Designing a nanobody against a PTS sugar transporter subunit IIB

A phenylalanine sits in a loop of this target, an actinomycete PTS sugar transporter subunit IIB, between a valine and an aspartate. That loop and a mostly greasy helix nearby make up much of the site the nanobody covers. All structures and changes in binding described here come from computation, and none has been checked by measurement.

Target sequence: MKIIAVCGMGIGTSVLLKMNAEKVLETLGVSAEVQAADISKAKVDGPSADIILTTPELVYQLEKMPGKIVAIDHVFDLVEIREKLSAALS

Starting nanobody: QVQLAESGGGLVQAGGSLRLSCAASGRTESFFGLGWFRQAPGKERDFVAGIIVSYDIKYYADSVKGRFTITRDNYKNTLYLQMDSLKPEDTAVYYCKGVSIDEKSYEAFEVWGQGTLVTVSS

Backbone model:
Amino acid sequence: MKIIAVCGMGIGTSVLLKMNAEKVLETLGVSAEVQAADISKAKVDGPSADIILTTPELVYQLEKMPGKIVAIDHVFDLVEIREKLSAALS
Amino acid sequence: QVQLAESGGGLVQAGGSLRLSCAASGRTESFFGLGWFRQAPGKERDFVAGIIVSYDIKYYADSVKGRFTITRDNYKNTLYLQMDSLKPEDTAVYYCKGVSIDEKSYEAFEVWGQGTLVTVSS
Repeated sequence: MKIIAVCGMGIGTSVLLKMNAEKVLETLGVSAEVQAADISKAKVDGPSADIILTTPELVYQLEKMPGKIVAIDHVFDLVEIREKLSAALS
Repeated sequence: QVQLAESGGGLVQAGGSLRLSCAASGRTESFFGLGWFRQAPGKERDFVAGIIVSYDIKYYADSVKGRFTITRDNYKNTLYLQMDSLKPEDTAVYYCKGVSIDEKSYEAFEVWGQGTLVTVSS
């Protein structure tokens, strides 16, 4: 399983989202590769991803991707990320 | 290395206010993100408020939005949490977290403070 983490505030915020997603996946017992990306890289690699983990302001640029688009309102909030990733994985 | 130290916790009546401080000390570390988390007895550590430093973008958990305000003083290298309209449900140990990002390696590193207790009596 491949997940791309992409935020609109540049690569640093994408890496933060990646780190938090990895913590959540470990808690859920799910094996997945999480890749941090900026928007340009996400558009190139997005067709190969099962899930695109993003923020609301980017959804419209990514909505045509074949994988699931999961929008995270609070990138620091592990509870939110867990709830939304669990729903996407079920 | 960088260390975080929280202060400002205590006992307060419901409806009251407190301001928590988180002082960063140590060498050369530049935080990408800073945040406040809390842990009530028997519960997991929950997100309260966070800031992305370079963009000054602030996030608040829904349960505290409108009541809590996160601010940062670059000059004093200190993060604050102003807590107004406190409720008994806000009783917890409050932790400060700092996140550094190495953009070349795409690695994130975090450091936690030791926590400060806030008790809100009814």

Numbering runs sequentially along each chain and follows no antibody scheme. Edits are always in the binder. Each design is made from the best design so far and compared with it.

1. What comes of F31I in CDR1 together with E103Y in CDR3? F31 has no lasting target contact, and E103 rests on the target's I11. The pair is predicted to boost binding, and both edits are carried forward. I31 still makes no lasting contact, but Y103 covers target I11 and G12. The binder also gains a backbone hydrogen bond from Y106 and a salt bridge from E107, both to target K18, though E107 comes near the like-charged target E22. A ring plausibly suits this nonpolar patch better than an acid, but neither edit is tested alone.

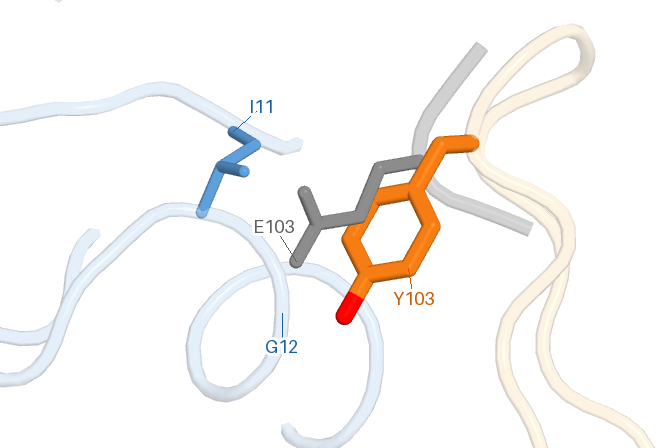
E103Y beside target I11 and G12, with the old side chain gray, the new one orange and target residues blue. Here and below, any dashes link polar atoms that lie close in one sampled model; a bond that most other predictions lack is treated as absent in the text.

2. How does the binder respond to F32L, G50I and I101F? F32 in CDR1 lies across target G12, T13 and L16, G50 in CDR2 grazes target F76, and I101 in CDR3 meets target V15. The combination is computed to be highly unfavorable. No reliable pose emerges, so there are no new contacts to read. All three replacements are hydrophobic, which suggests that shape matters here as well as greasiness.

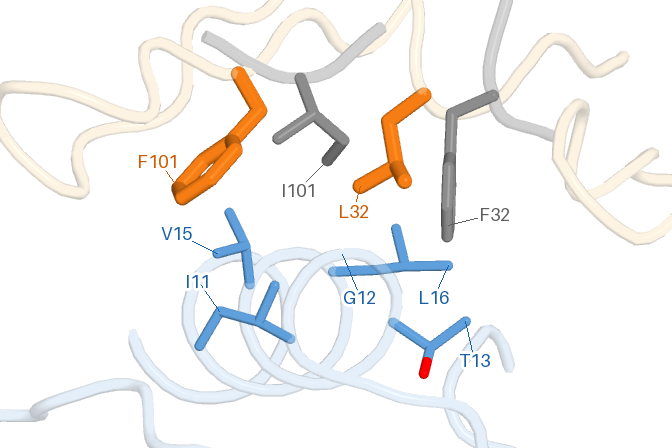
F32L and I101F with target I11, G12, T13, V15 and L16.

3. What follows from enlarging three side chains with I51W, Y106W and A108L? I51 brushes target F76, Y106 leans on target I11 and V15 while its backbone bonds to K18, and A108 sits against target M19. Binding is predicted to diminish sharply. The complex cannot be modelled with confidence. Crowding is a possible cause, but it cannot be traced to one position.

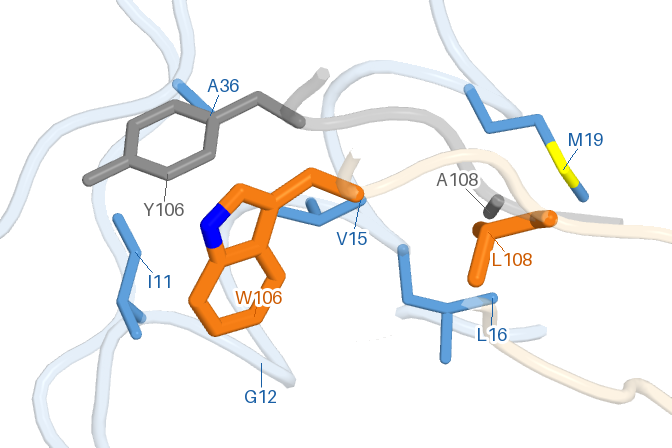
Y106W and A108L with target I11, V15, M19 and A36.

4. Where do L34F, I52V and Y59K lead? L34 skims target F76, I52 presses on it, and Y59 spans target H74, V75 and F76. The result is computed to be strongly unfavorable. F34 and V52 keep their predecessors' contacts, but K59 reaches only F76. Binder F47 and the backbone of binder Y60 both lose hold of H74, while Y106 picks up target A36. A thin, charged lysine probably covers this loop less well than a ring, though the other edits may contribute.

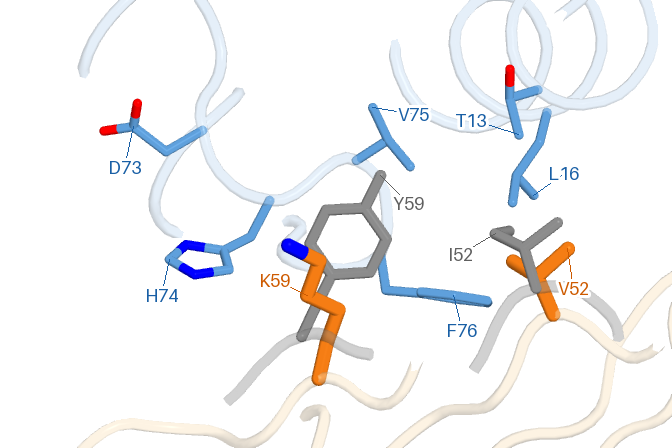
Y59K and I52V with target H74, V75, F76 and nearby residues.

5. What about L34A, I51D and Y106W? L34 and I51 only graze target F76, while Y106 touches target I11 and V15 and bonds to K18. These edits are predicted to diminish binding greatly. A34 and D51 still graze F76, and W106 keeps the nonpolar contacts but loses the backbone bond. That seems a small change for so large a drop. Positions 34 and 51 usually face a nanobody's core, so a cavity or buried charge may unsettle the binder itself.

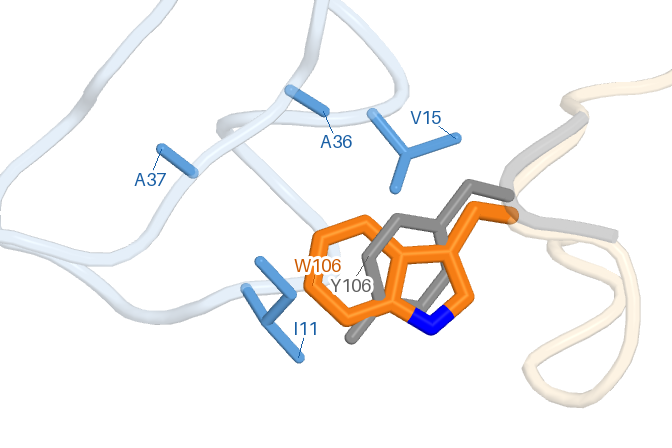
Y106W with target I11, V15, A36 and A37.

6. What happens when G50A adds a methyl group and Y106S removes a ring? G50 hardly reaches target F76, and Y106 lies on target I11 and V15, its backbone bonded to K18. The pair is computed to be unfavorable. A50 makes fuller contact with F76, while S106 keeps the backbone bond but leaves I11 and V15. The lost nonpolar cover may outweigh anything the methyl adds.

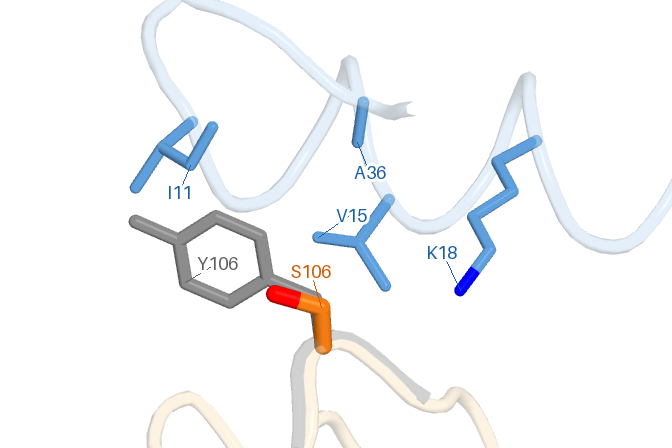
Y106S with target I11, V15, K18 and A36.

7. How do L34V and I52Y play out around target F76, which L34 brushes and I52 rests against? They are predicted to diminish binding substantially. V34 loses steady contact, whereas Y52 spreads over target M9, T13, L16, V75 and F76, and binder E110 gains target M19. Meanwhile binder Y59 loses V75 and F76, and binder F47 loses H74. The larger ring appears to displace its neighbors, so one residue's extra contacts need not make a better interface.

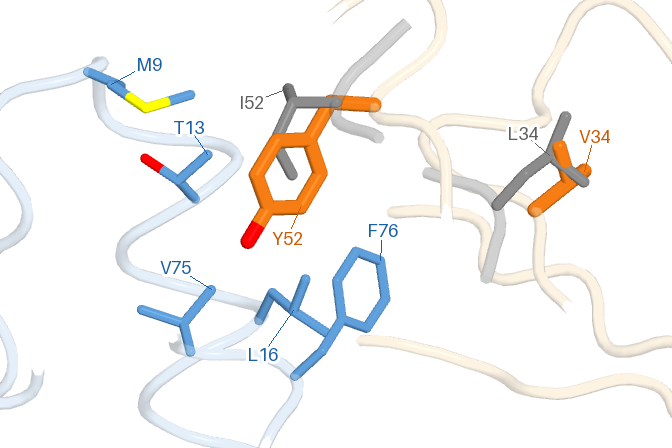
I52Y and L34V with target M9, T13, L16, V75 and F76.

8. What is the effect of moving charges around with F32D, G50E and E110I? F32 covers target G12, T13 and L16, G50 is just within reach of target F76, and E110 in CDR3 forms a salt bridge with target K23. The set is computed to be very unfavorable. It yields no trustworthy pose. Placing acids by largely nonpolar surfaces could be costly, as could removing the partner of K23.

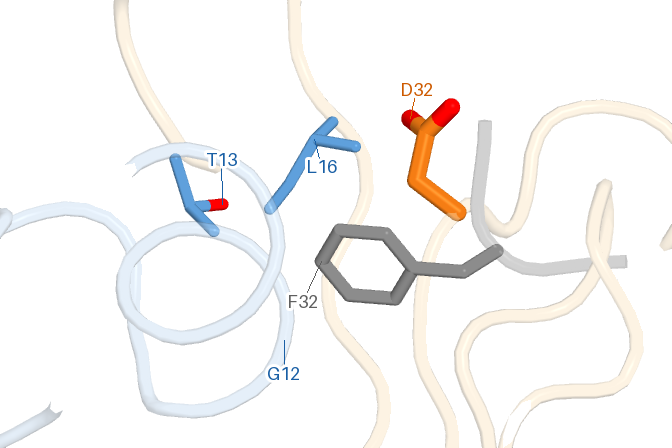
F32D with target G12, T13 and L16.

9. What do I51T and F109Y do at the margins, where I51 skims target F76 and F109 skims target M19? Together they are predicted to diminish binding. T51 keeps the faint contact, and Y109 has no steady one. The contacts explain little, although a polar threonine may support CDR2 less well than isoleucine.

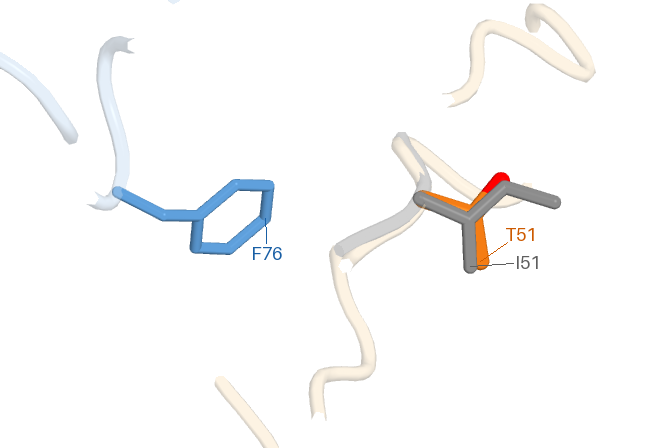
I51T beside target F76.

10. What if two tyrosines become aliphatic, through Y55V and Y106L? Y55 in CDR2 lies on target M9 and hydrogen-bonds to its backbone, and Y106 contacts target I11, V15 and K18. The pair is computed to be about neutral and is not carried forward. V55 drops the hydrogen bond and only grazes M9, while L106 preserves the tyrosine's contacts. Neither ring seems essential, unless a gain at one position hides a loss at the other.

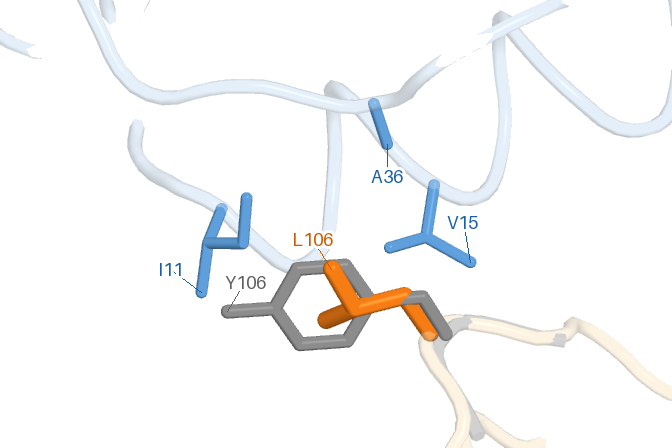
Y106L with target I11, V15 and A36.

11. How do the polar edits F32T, G50K and I101T fare? F32 rests on target G12, T13 and L16, G50 brushes target F76, and I101 sits on target V15. They are predicted to diminish binding severely. No dependable pose is found. Threonines may cover too little of the helix, and lysine may not fit at position 50. Every design that replaces G50 with something large has lost its pose, though each has also changed F32.

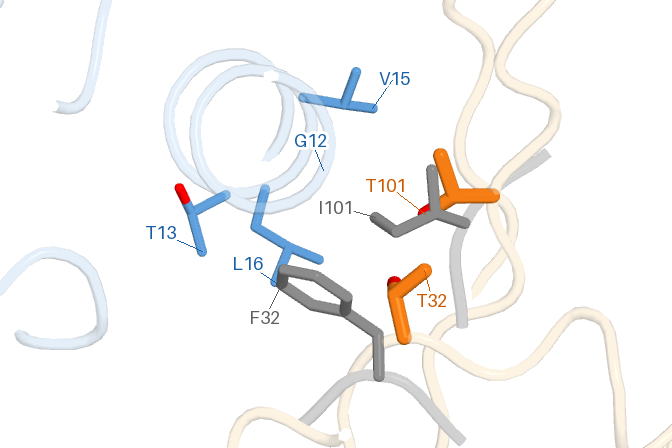
F32T and I101T with target G12, T13, V15 and L16.

12. What do hydroxyl side chains bring in I51S, Y106T and E107S? I51 grazes target F76, Y106 meets target I11, V15 and K18, and E107 pairs with K18 near target E22. This design is computed to be unfavorable. S51 still grazes F76, and S107 gives up the salt bridge and just reaches V15. T106 adds a side-chain hydrogen bond to K18 but abandons I11 and V15. As with serine at 106, the missing nonpolar contact is a plausible cost.

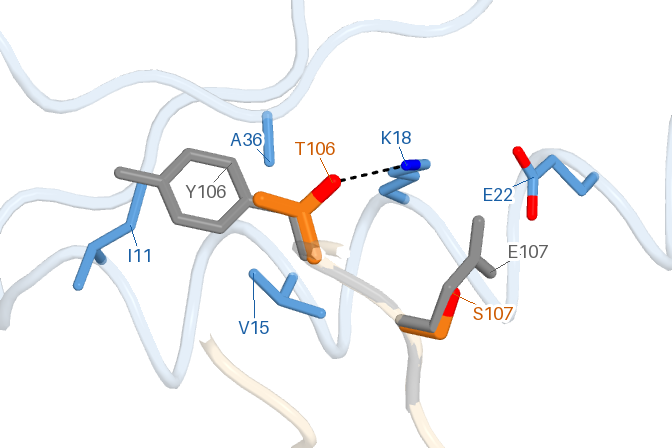
Y106T and E107S with target I11, V15, K18 and E22.

13. What results from Y59R, K97E and A108L? Y59 lies along target H74, V75 and F76, K97 in CDR3 sits near the like-charged target K23, and A108 touches target M19. A large decline in binding is predicted. The binder has no convincing placement. Reversing the charge at 97 looks sensible on paper, but any benefit is hidden, perhaps by the loss of the ring at 59 or by extra bulk at 108.

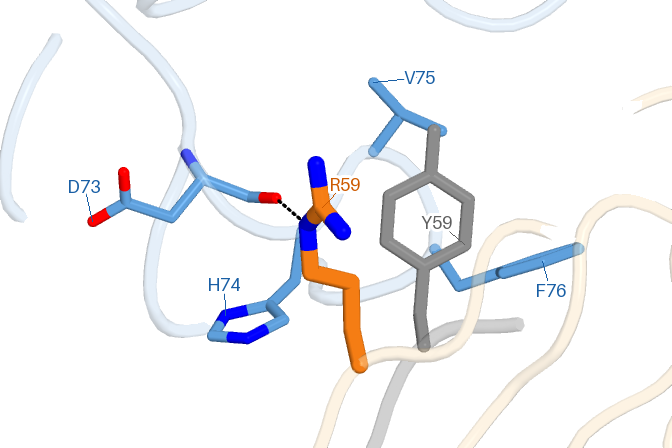
Y59R with target D73, H74, V75 and F76.

14. How does the interface take Y55R, V99A and A108P? Y55 touches and bonds to target M9, V99 in CDR3 nestles against target L16 and M19, and A108 also meets M19. The edits are computed to be markedly unfavorable. The pose is too uncertain to interpret. Alanine may leave a gap over the helix and proline may distort CDR3, while arginine's part is unknown.

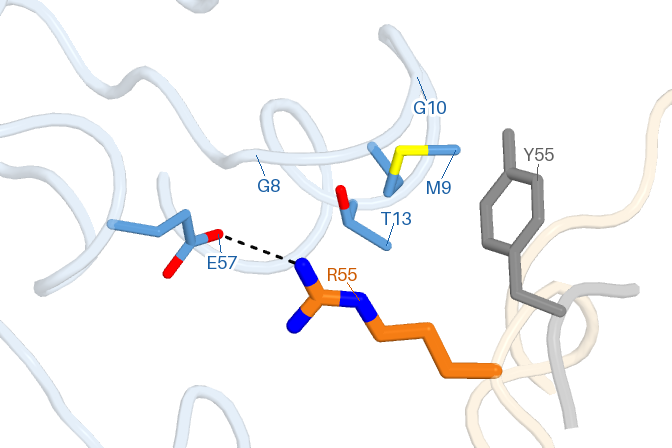
Y55R with target G8, M9, G10, T13 and E57.

15. What changes with L34K and Y103Q? L34 lightly touches target F76, and Y103 covers target I11 and G12. Binding is predicted to diminish steeply. K34 still brushes F76, Q103 holds only I11, and binder E107 moves out of range of target K18 and E22. This partly undoes the contacts gained in the first design, and a lysine facing the binder's core may add to the cost.

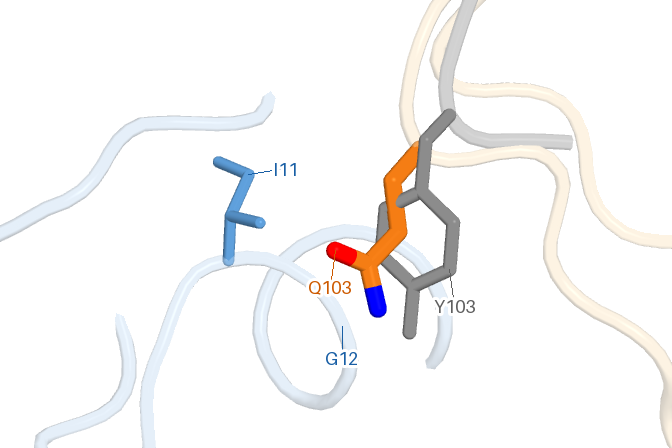
Y103Q with target I11 and G12.

16. What do F32H, Y55N and Y106L do together? F32 lies on target G12, T13 and L16, Y55 touches and bonds to target M9, and Y106 contacts target I11, V15 and K18. The combination is computed to be favorable, and all three edits are carried forward. H32 gives up L16 but stays on G12 and T13, hydrogen-bonding to the backbone and side chain of T13. N55 only skims M9, and L106 keeps V15 and the bond to K18. Since Y55V with Y106L is about neutral, the polar ring of histidine is a likely source of the gain, though asparagine may share in it.

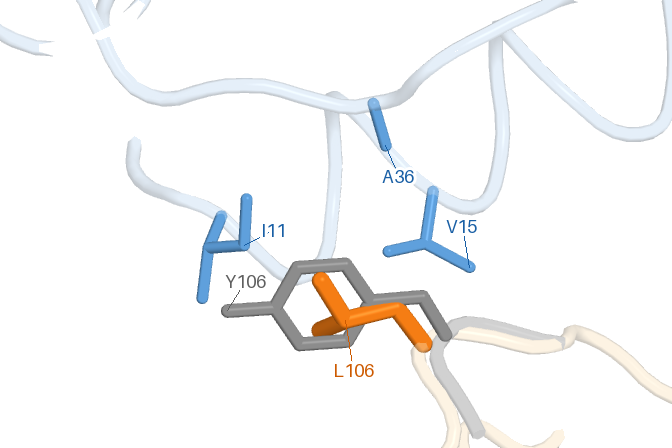
Y106L with target I11, V15 and A36.

17. Where do I57W, E107T and F109S take the design? I57 in CDR2 rests on target M9, E107 pairs with target K18 near E22, and F109 brushes target M19. They are predicted to boost binding, and all three are carried forward. W57 lies on M9, which binder Y59 now touches too. T107 grazes target V15 and K18, shedding both the salt bridge and the repulsion, and S109 still brushes M19. Methionine often sits well against aromatic rings, which may explain the gain, but no edit is isolated.

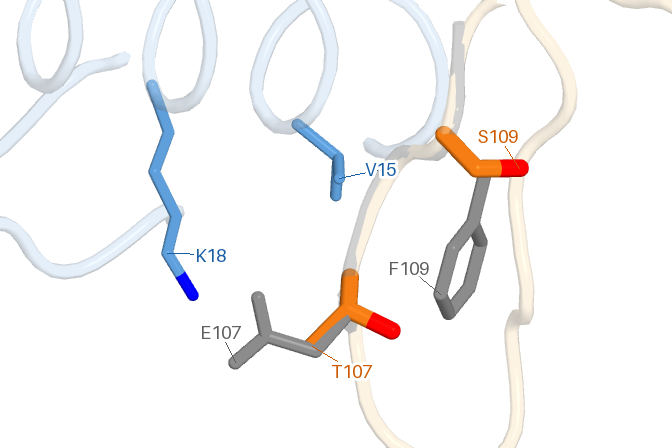
E107T and F109S with target V15 and K18.

18. What is the outcome of L34G, N55L and I101S? L34 grazes target F76, N55 grazes target M9, and I101 lies against target G12 and V15. The set is computed to be highly unfavorable. No reliable pose is obtained. Serine would likely leave V15 poorly covered, and glycine may hollow out the binder beneath CDR1.

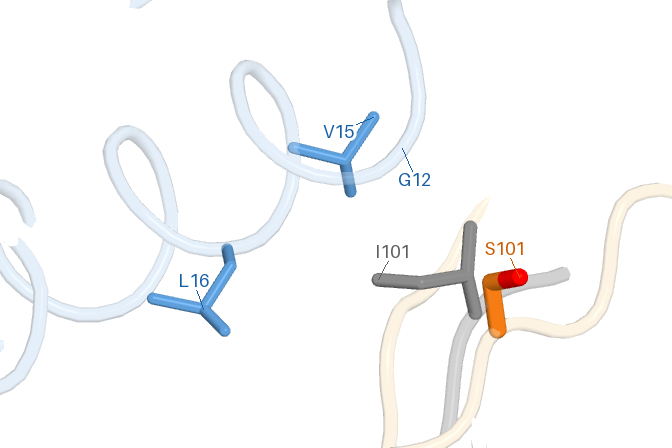
I101S, laid onto the earlier design's pose, with target G12, V15 and L16.

The best design overall is design 17, which carries F31I, F32H, Y55N, I57W, E103Y, Y106L, E107T and F109S. It has a confidently modelled interface and is predicted to bind far better than the starting nanobody.

Final nanobody: QVQLAESGGGLVQAGGSLRLSCAASGRTESIHGLGWFRQAPGKERDFVAGIIVSNDWKYYADSVKGRFTITRDNYKNTLYLQMDSLKPEDTAVYYCKGVSIDYKSLTASEVWGQGTLVTVSS

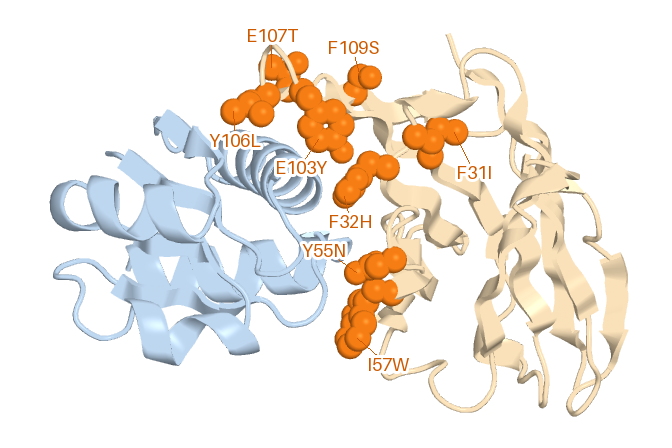
The whole final complex, with the target pale blue, the binder pale orange and side chains that differ from the start as orange spheres.

What does this target want from a binder? Along its helix from I11 to M19, the predictions favor close nonpolar cover: a ring at binder position 103, aliphatic side chains at 99 and 101, alanine at 108, and leucine or tyrosine at 106. At 32 they favor histidine, which can both lie on the helix and bond to target T13. On the target loop from H74 to D77, they favor binder F47, a medium-sized I52 and the ring of Y59, with W57 joining Y59 on target M9. The binder's E44 and E110 keep salt bridges to target R82 and K23, whereas the bridge to K18 and the tyrosine at 55 appear dispensable.

The predictions disfavor large side chains at binder position 50, tyrosine at 52, basic residues at 59, leucine or proline at 108, and small polar residues at 101 or 106. They also favor leaving L34 and I51 alone: these hardly touch the target, yet every design that changes either is computed to be unfavorable. Because the edits all come in groups, these preferences are inferences from patterns across designs.